Client: The target is Beta/Gamma crystallin from Alphaproteobacteria.

Target sequence: MRRLVTFGVALAALASGAAAQRPQANPFSAQLAKLSDLQRRAAMRRAVLDSRQYCRKVELVTHRGPYRNLDMWSVRCDRGADYGAFLGLDGSVQVRPCRDLAQLKLPPCNLPPRRR

Starting nanobody, numbered sequentially along the chain: QVQLVESGGGVVQPGRSLRLSCAASGFTVSSYLIGWYRQAPGKQRELVAYILGGSDDTRYADSVKGRFTISRDNSKNTMYLQMNSLKPEDTAVYYCARFSYDPLFKLYWGQGTQVTVSS

Predicted complex (target, then binder):
């Protein structure tokens, strides 16, 4: 059964080309930002493991920001395992070792130097 | 049990408006990040807009900025998507989704409501 809905209350149609809405922010990144540090580490560890890569312990999680239609986080695991996690708007997560990002022309992880 | 029920879809001519509703039960809409996704035939589901829990901060896909407005009515536990200046490329099934805290990135989905924009 099709419904015809006529709606006459939409007043928000200002034709302002200069007053754009905020850029698309990644909702999964927004949710990660609301978690505690412990919860963010757990979520990112799962993302690395789901990509079949090594991460026994997540030591640091840092938000990097948008890259095209993805949103980037840096994830430092133990034993020199550092990753870029690229979150899609659809909930997908692409996890790549930080050392591979330059040759893939992706943004760098920008993690602090490791302490001995 | 988390439930999301979309309504308000229909067939309209280009340039017209529709308002979609997402009635929520099993949770409080003001406490969660909630959004709208859409899926056109043969395409992947894409994010349209969302509103943050605990605030009224909103975000929109570039393709709908300035035309669509997401809002919520906490007294009715309902989220809305006001769609103005509709175009044929807006034709899709529209889904309401609630984001969840989980070690996995998870969404709870409604059943969807069809929006068709054609002359």
């Amino acid at each position: 059964m099709r419904r015809l809905v006529t709606f006459g209350v939409a007043l928000a149609a200002l034709a302002s080309g200069a007053a754009a809405q905020r850029p698309q922010a990644n909702p999964f990144s927004a949710q990660l930002a609301k978690l505690s540090d412990l919860q963010r580490r757990a979520a990112m560890r799962r993302a690395v493991l789901d990509s079949r890569q090594y991460c026994r312990k997540v030591e640091l999680v840092t938000h990097r920001g948008p890259y095209r239609n993805l949103d980037m986080w840096s994830v430092r695991c133990d034993r020199g395992a550092d990753y870029g996690a690229f979150l899609g708007l659809d909930g997908s997560v692409q996890v790549r070792p930080c050392r591979d990002l330059a040759q893939l022309k992706l943004p760098p992880c920008n993690l602090p130097p490791r302490r001995r | 049990q988390v439930q999301l029920v979309e309504s308000g879809g229909g067939v309209v001519q280009p340039g017209r408006s529709l308002r979609l509703s997402c009635a929520a039960s099993g949770f409080t809409v003001s406490s969660y990040l909630i959004g709208w996704y859409r899926q056109a035939p043969g395409k992947q589901r894409e994010l349209v807009a969302y509103i943050l829990g605990g605030s009224d901060d909103t975000r929109y896909a570039d393709s709908v900025k300035g035309r669509f407005t997401i809002s919520r009515d906490n007294s009715k536990n309902t989220m809305y998507l006001q769609m103005n200046s509709l175009k044929p490329e807006d034709t899709a099934v529209y889904y309401c989704a609630r984001f969840s805290y989980d070690p996995l990135f998870k969404l709870y989905w409604g059943q969807g409501t069809q929006v068709t924009v054609s002359s």

Consultant: All structures and binding outcomes here are computational estimates, and none has been measured.

Client: The first trial is L33F/F105T, in the binder's CDR1 and CDR3 loops. How does it fare?

Consultant: It underperforms the starting design in silico. One loop gains an aromatic ring while the other trades its ring for a small polar side chain. Neither design has a reliable pose, so contacts cannot explain the result. The start remains the parent, the design that mutations build on.

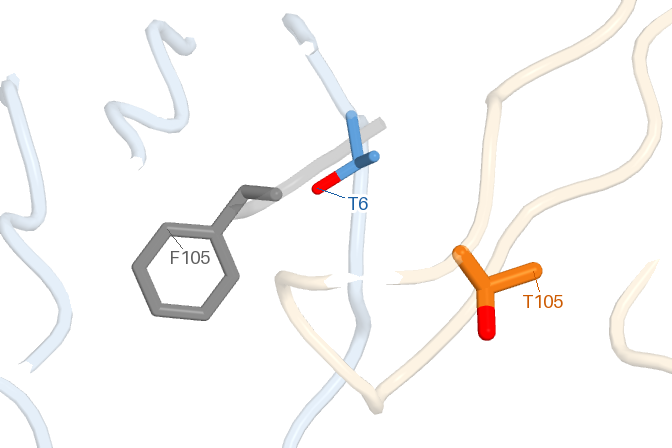
F105T near target Thr6, with the old binder laid onto the new pose; old side chains are gray, new ones orange and target residues blue. Dashes in these pictures mark polar contacts in a single prediction; the text counts only contacts that most of the models share.

Client: What about Y50T/F105Y, in CDR2 and CDR3?

Consultant: This pair comes out behind in the prediction. It removes the ring at binder position 50 and adds a hydroxyl at 105. The pose stays uncertain, and the two effects cannot be separated.

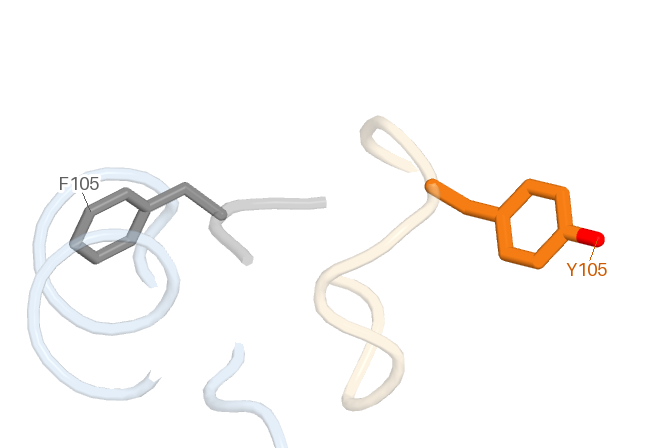
F105Y, with the old binder overlaid on the new pose and no target residue close enough to draw.

Client: And L33G, which removes a CDR1 side chain?

Consultant: It is about level with the parent in silico and is not kept. Binder Gly33 makes no consistent target contact, and the leucine seems to add little in this background.

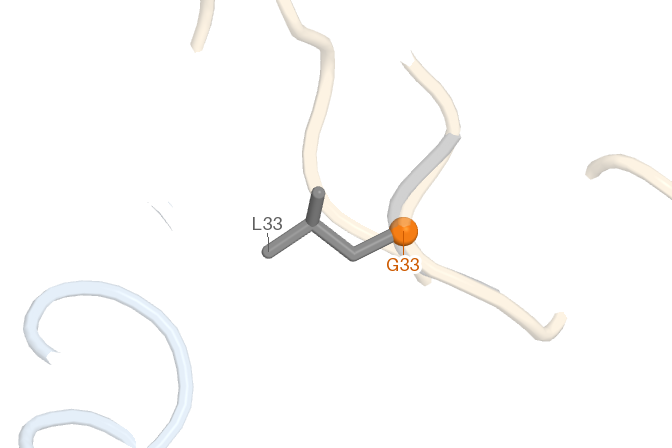
L33G, with the old binder superimposed and no target residue nearby.

Client: What does Y50N do?

Consultant: It underperforms in silico. A small polar amide replaces the broad tyrosine ring. The lost surface may matter, though no settled pose confirms that.

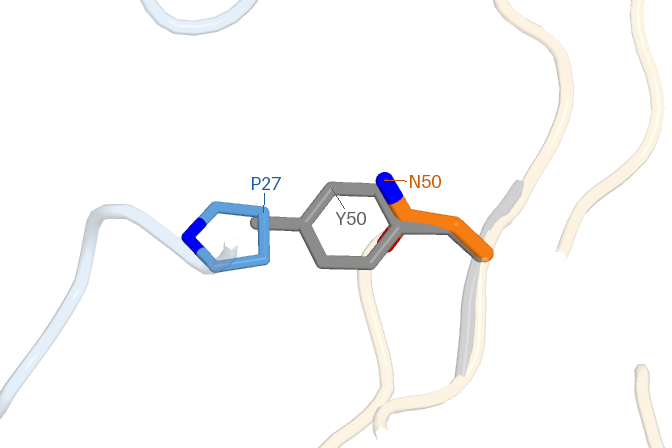
Y50N near target Pro27, with the old binder overlaid.

Client: How about F99V, in CDR3?

Consultant: Valine comes out behind in the prediction. It keeps the position hydrophobic but is smaller and branched near the backbone. The binder's placement remains unresolved.

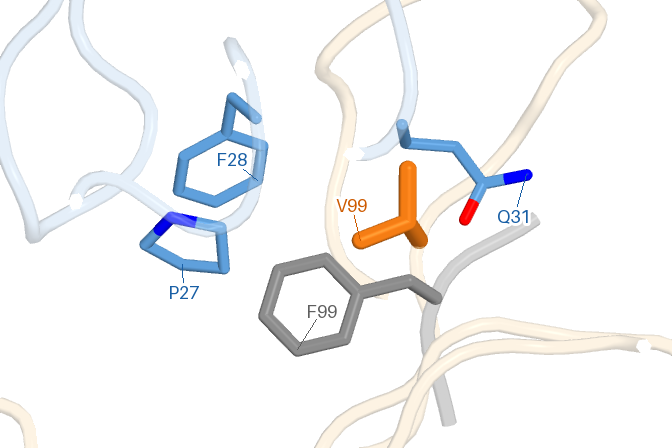
F99V with target Pro27, Phe28 and Gln31.

Client: What happens with a positive charge, as in Y50R?

Consultant: The design underperforms in silico. Arginine is long and flexible, so size alone apparently cannot replace the ring. There are no dependable contacts to compare.

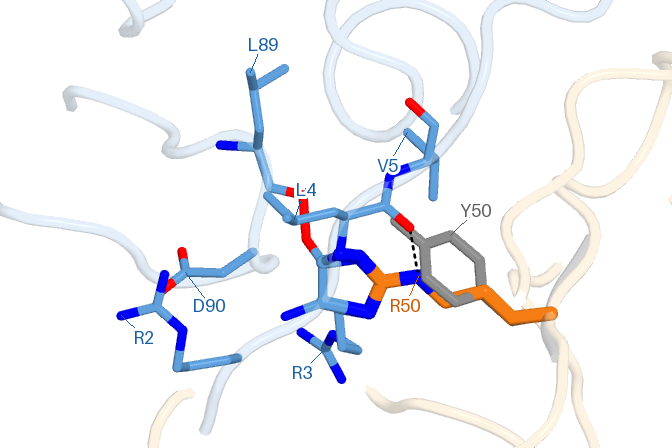
Y50R near target Arg2 to Val5, Leu89 and Asp90, with the old binder overlaid.

Client: And F99I/F105H together?

Consultant: They come out behind in the prediction. Two CDR3 phenylalanines give way to an aliphatic side chain and a smaller, more polar ring. The pose is too uncertain to show what either costs.

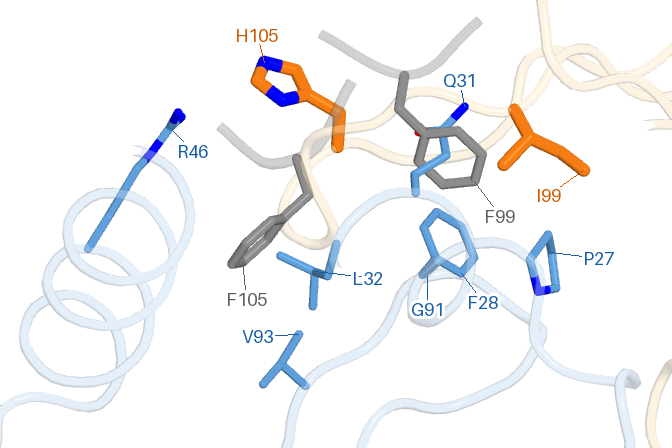
F99I/F105H with target residues including Phe28, Leu32, Arg46 and Val93.

Client: What about two glycines, L33G/F99G?

Consultant: That variant underperforms in silico, again without a clear pose. Since L33G alone changes little, the loss probably comes from F99G or the combination, perhaps through added loop flexibility.

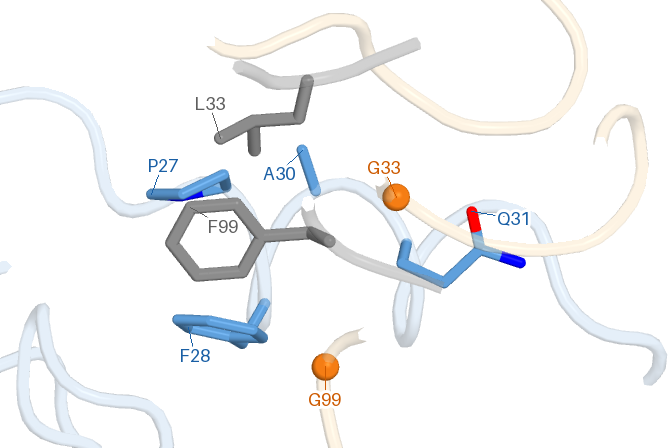
L33G/F99G with target Pro27, Phe28, Ala30 and Gln31.

Client: How does Y101W compare?

Consultant: It roughly ties with the parent in the prediction and is not adopted. The larger ring seems tolerated in CDR3 but does not settle the pose.

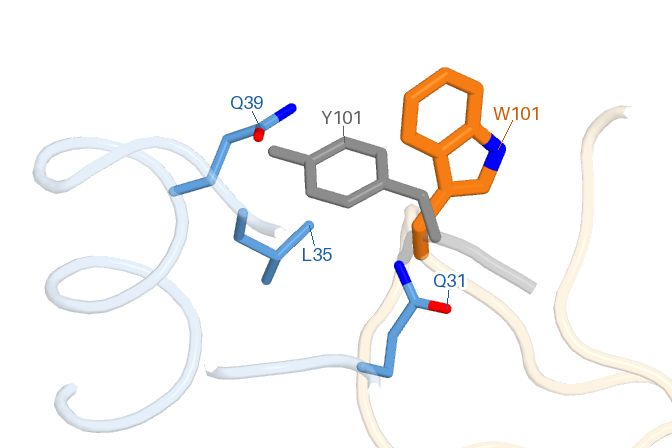
Y101W with target Gln31, Leu35 and Gln39.

Client: What does F99I do by itself?

Consultant: It underperforms in silico. As with valine, a branched aliphatic group fails to stand in for binder Phe99, and no trustworthy contacts show why.

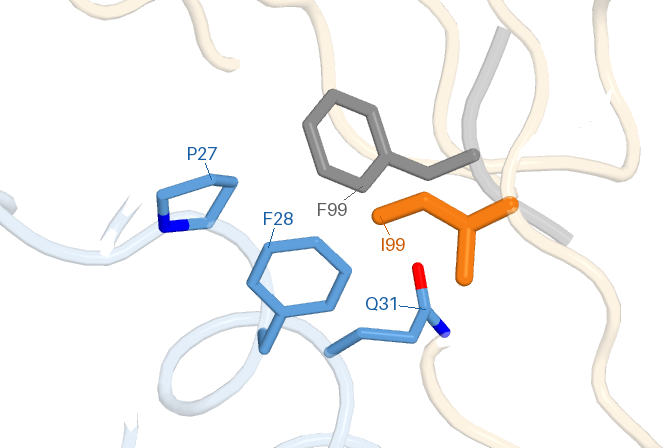
F99I with target Pro27, Phe28 and Gln31.

Client: And next door, S100K?

Consultant: The computed outcome is essentially unchanged, so binder Ser100 stays. Swapping a short hydroxyl side chain for a long, charged one leaves the placement in doubt.

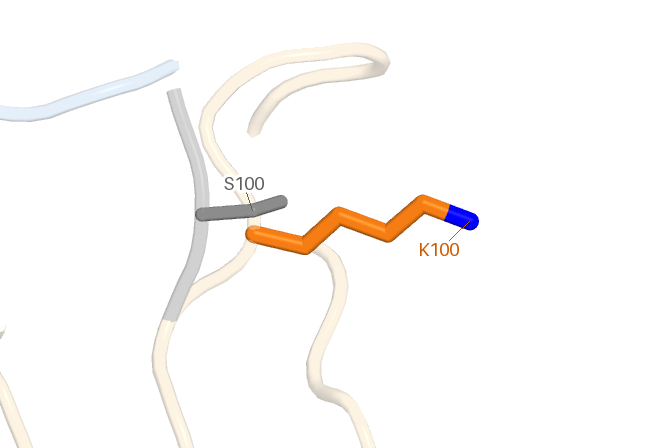
S100K, with the old binder superimposed and no target residue in range.

Client: How about L107F, further along CDR3?

Consultant: Phenylalanine comes out behind in the prediction. Its rigid ring may fit less easily than leucine, though that is a guess without a firm pose.

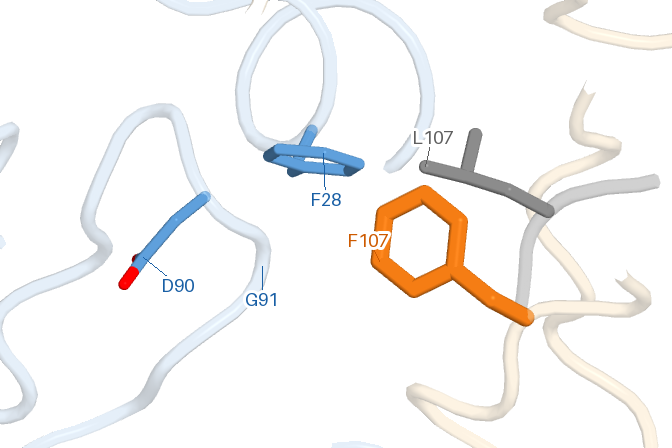
L107F with target Phe28, Asp90 and Gly91.

Client: And Y50H?

Consultant: Histidine underperforms in silico, like asparagine and arginine. The pose is still unresolved, but the pattern suggests that binder position 50 prefers a larger, less polar ring.

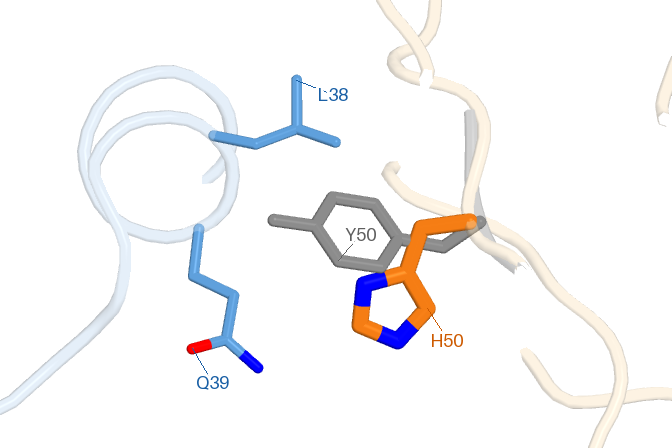
Y50H near target Leu38 and Gln39, with the old binder overlaid.

Client: What about two asparagines in CDR3, F99N/P103N?

Consultant: This comes out far ahead in the prediction and becomes the parent. A defined pose now appears, with binder Asn103 resting against target Arg46 and hydrogen bonding to target Asp50. Binder Asn99 only grazes target Phe28.

Asparagine can donate a hydrogen bond where proline cannot, which plausibly suits this charged stretch of target helix. Removing proline or the bulky phenylalanine may also reshape the loop. Neither mutation appears alone, so the credit belongs to the pair.

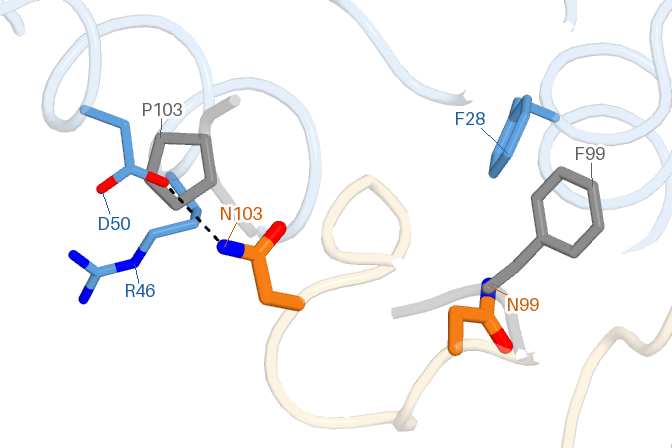
F99N/P103N with target Phe28, Arg46 and Asp50, and the old binder overlaid.

Client: On that parent, what does I34M in CDR1 do?

Consultant: It outperforms in silico and is carried forward. Neither isoleucine nor methionine here contacts the target consistently. Elsewhere, binder Leu33 gains packing against target Gln31, and binder Asp102 gains a salt bridge to target Arg46. Position 34 usually faces a nanobody's core, so the more flexible methionine may act by adjusting how the loops sit.

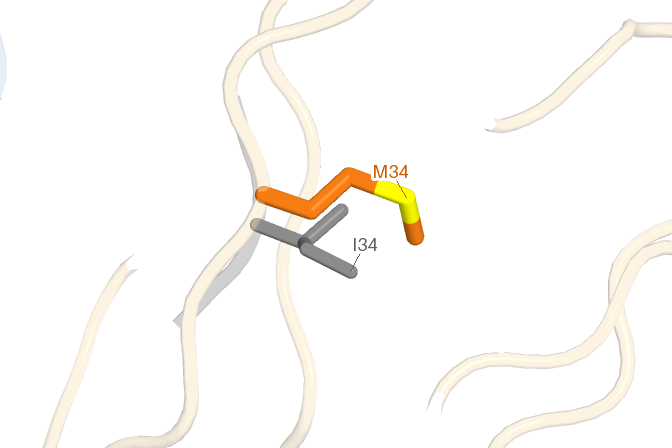
I34M, with no target residue close enough to draw.

Client: And its neighbor, L33Q?

Consultant: It comes out far behind in the prediction. In the parent, binder Leu33 lies against target Pro27, Phe28 and Gln31, but with glutamine there is no longer a reliable pose. A polar amide probably suits this largely hydrophobic patch poorly. L33G may have cost little earlier because that parent had no defined interface to lose.

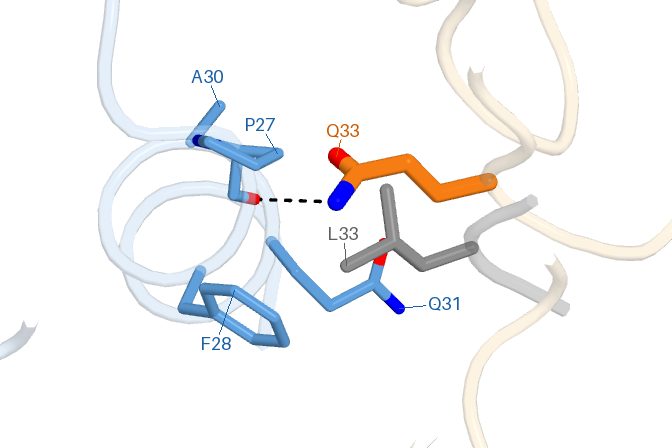
L33Q with target Pro27, Phe28, Ala30 and Gln31.

Client: How does L52Y in CDR2 fare?

Consultant: It underperforms by a wide margin in silico. Binder Leu52 touches target Ala30, Gln31 and Lys34, whereas tyrosine keeps only the latter two. The binder also loses hydrogen bonds from Tyr50 to the target's Gln24 backbone and from its Gly53 backbone to target Gln31, along with its Arg59 contact with target Gln24.

Binder Asn99 gains a hydrogen bond to target Gln31, and binder Leu104 reaches target Ala43, but these evidently do not compensate. The larger ring may push CDR2 out of place.

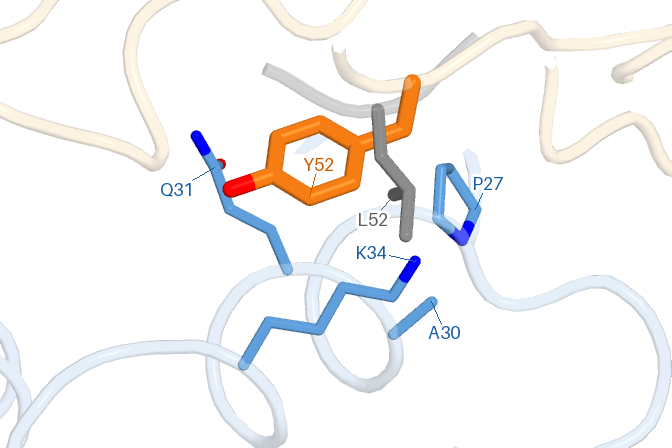
L52Y with target Pro27, Ala30, Gln31 and Lys34.

Client: What about N103S?

Consultant: Serine comes out far behind in the prediction. It loses asparagine's hydrogen bond to target Asp50 and only brushes target Arg46, which also loses its salt bridge with binder Asp102. Serine is polar too, but probably too short to reach both partners.

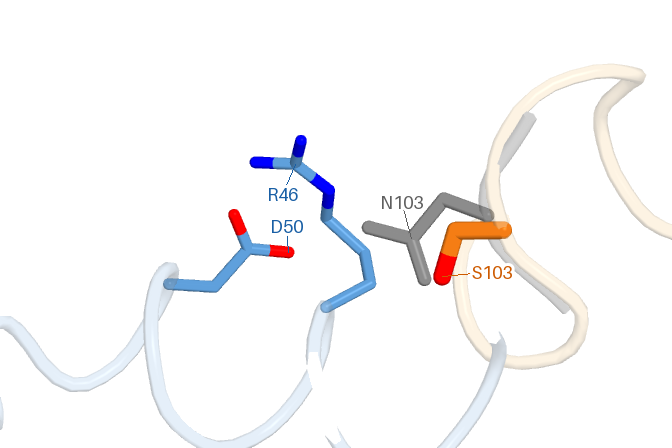
N103S with target Arg46 and Asp50.

Client: And Y50F, which removes a hydroxyl?

Consultant: It outperforms the parent in silico and is kept. Binder Tyr50 hydrogen bonds to the backbone of target Gln24 and sits against target Pro27 and Ala30. Phenylalanine gives up that bond, keeps the packing and adds target Ala25 and Asn26, while binder Arg59 loses its contact with target Gln24. The ring may nestle closer without the hydroxyl, and a need for hydrophobic ring packing would also fit the earlier losses with polar replacements.

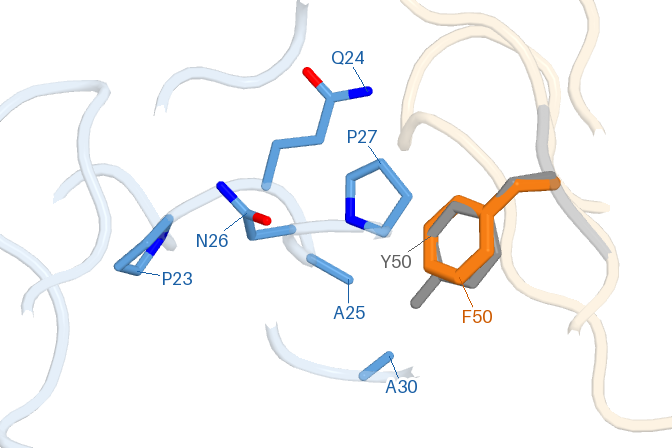
Y50F with target Pro23 to Pro27 and Ala30.

Client: Which design is best overall?

Consultant: The one carrying I34M/Y50F/F99N/P103N, which comes out far ahead of the start in the prediction and has a confidently modelled interface.

Its sequence: QVQLVESGGGVVQPGRSLRLSCAASGFTVSSYLMGWYRQAPGKQRELVAFILGGSDDTRYADSVKGRFTISRDNSKNTMYLQMNSLKPEDTAVYYCARNSYDNLFKLYWGQGTQVTVSS

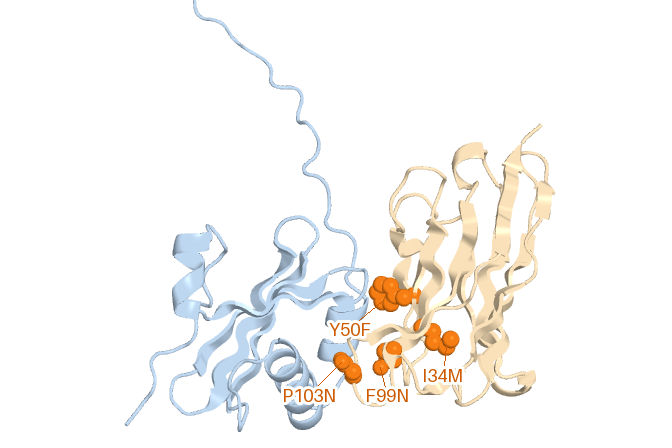
The final complex, with the target pale blue, the binder pale orange and side chains that differ from the start as orange spheres.

Client: So what does this target want from a binder?

Consultant: The predictions favor hydrophobic side chains around target Pro27 and Phe28, supplied by binder Leu33, Leu47, Phe50, Leu104, Phe105 and Leu107. Binder Phe105 also reaches target Leu32, Ala43, Met44, Ala47, Leu87 and Val93, which suggests a large nonpolar ring belongs there, although its replacements appear only in pairs.

Around that center they favor matched polar groups: binder Asp102 and Asn103 against target Arg46 and Asp50, and binder Asp57 in a salt bridge with target Lys34. Further hydrogen bonds join the binder's Leu47 and Gly53 backbones to target Gln24 and Gln31 respectively, and its framework Tyr37 to the backbone of target Leu89. Methionine at binder position 34 seems to help indirectly, while Asn99 is supported only alongside Asn103.

In the binder, the predictions argue against glutamine at 33, more polar or charged replacements for the ring at 50, tyrosine's bulk at 52 and a side chain as short as serine at 103.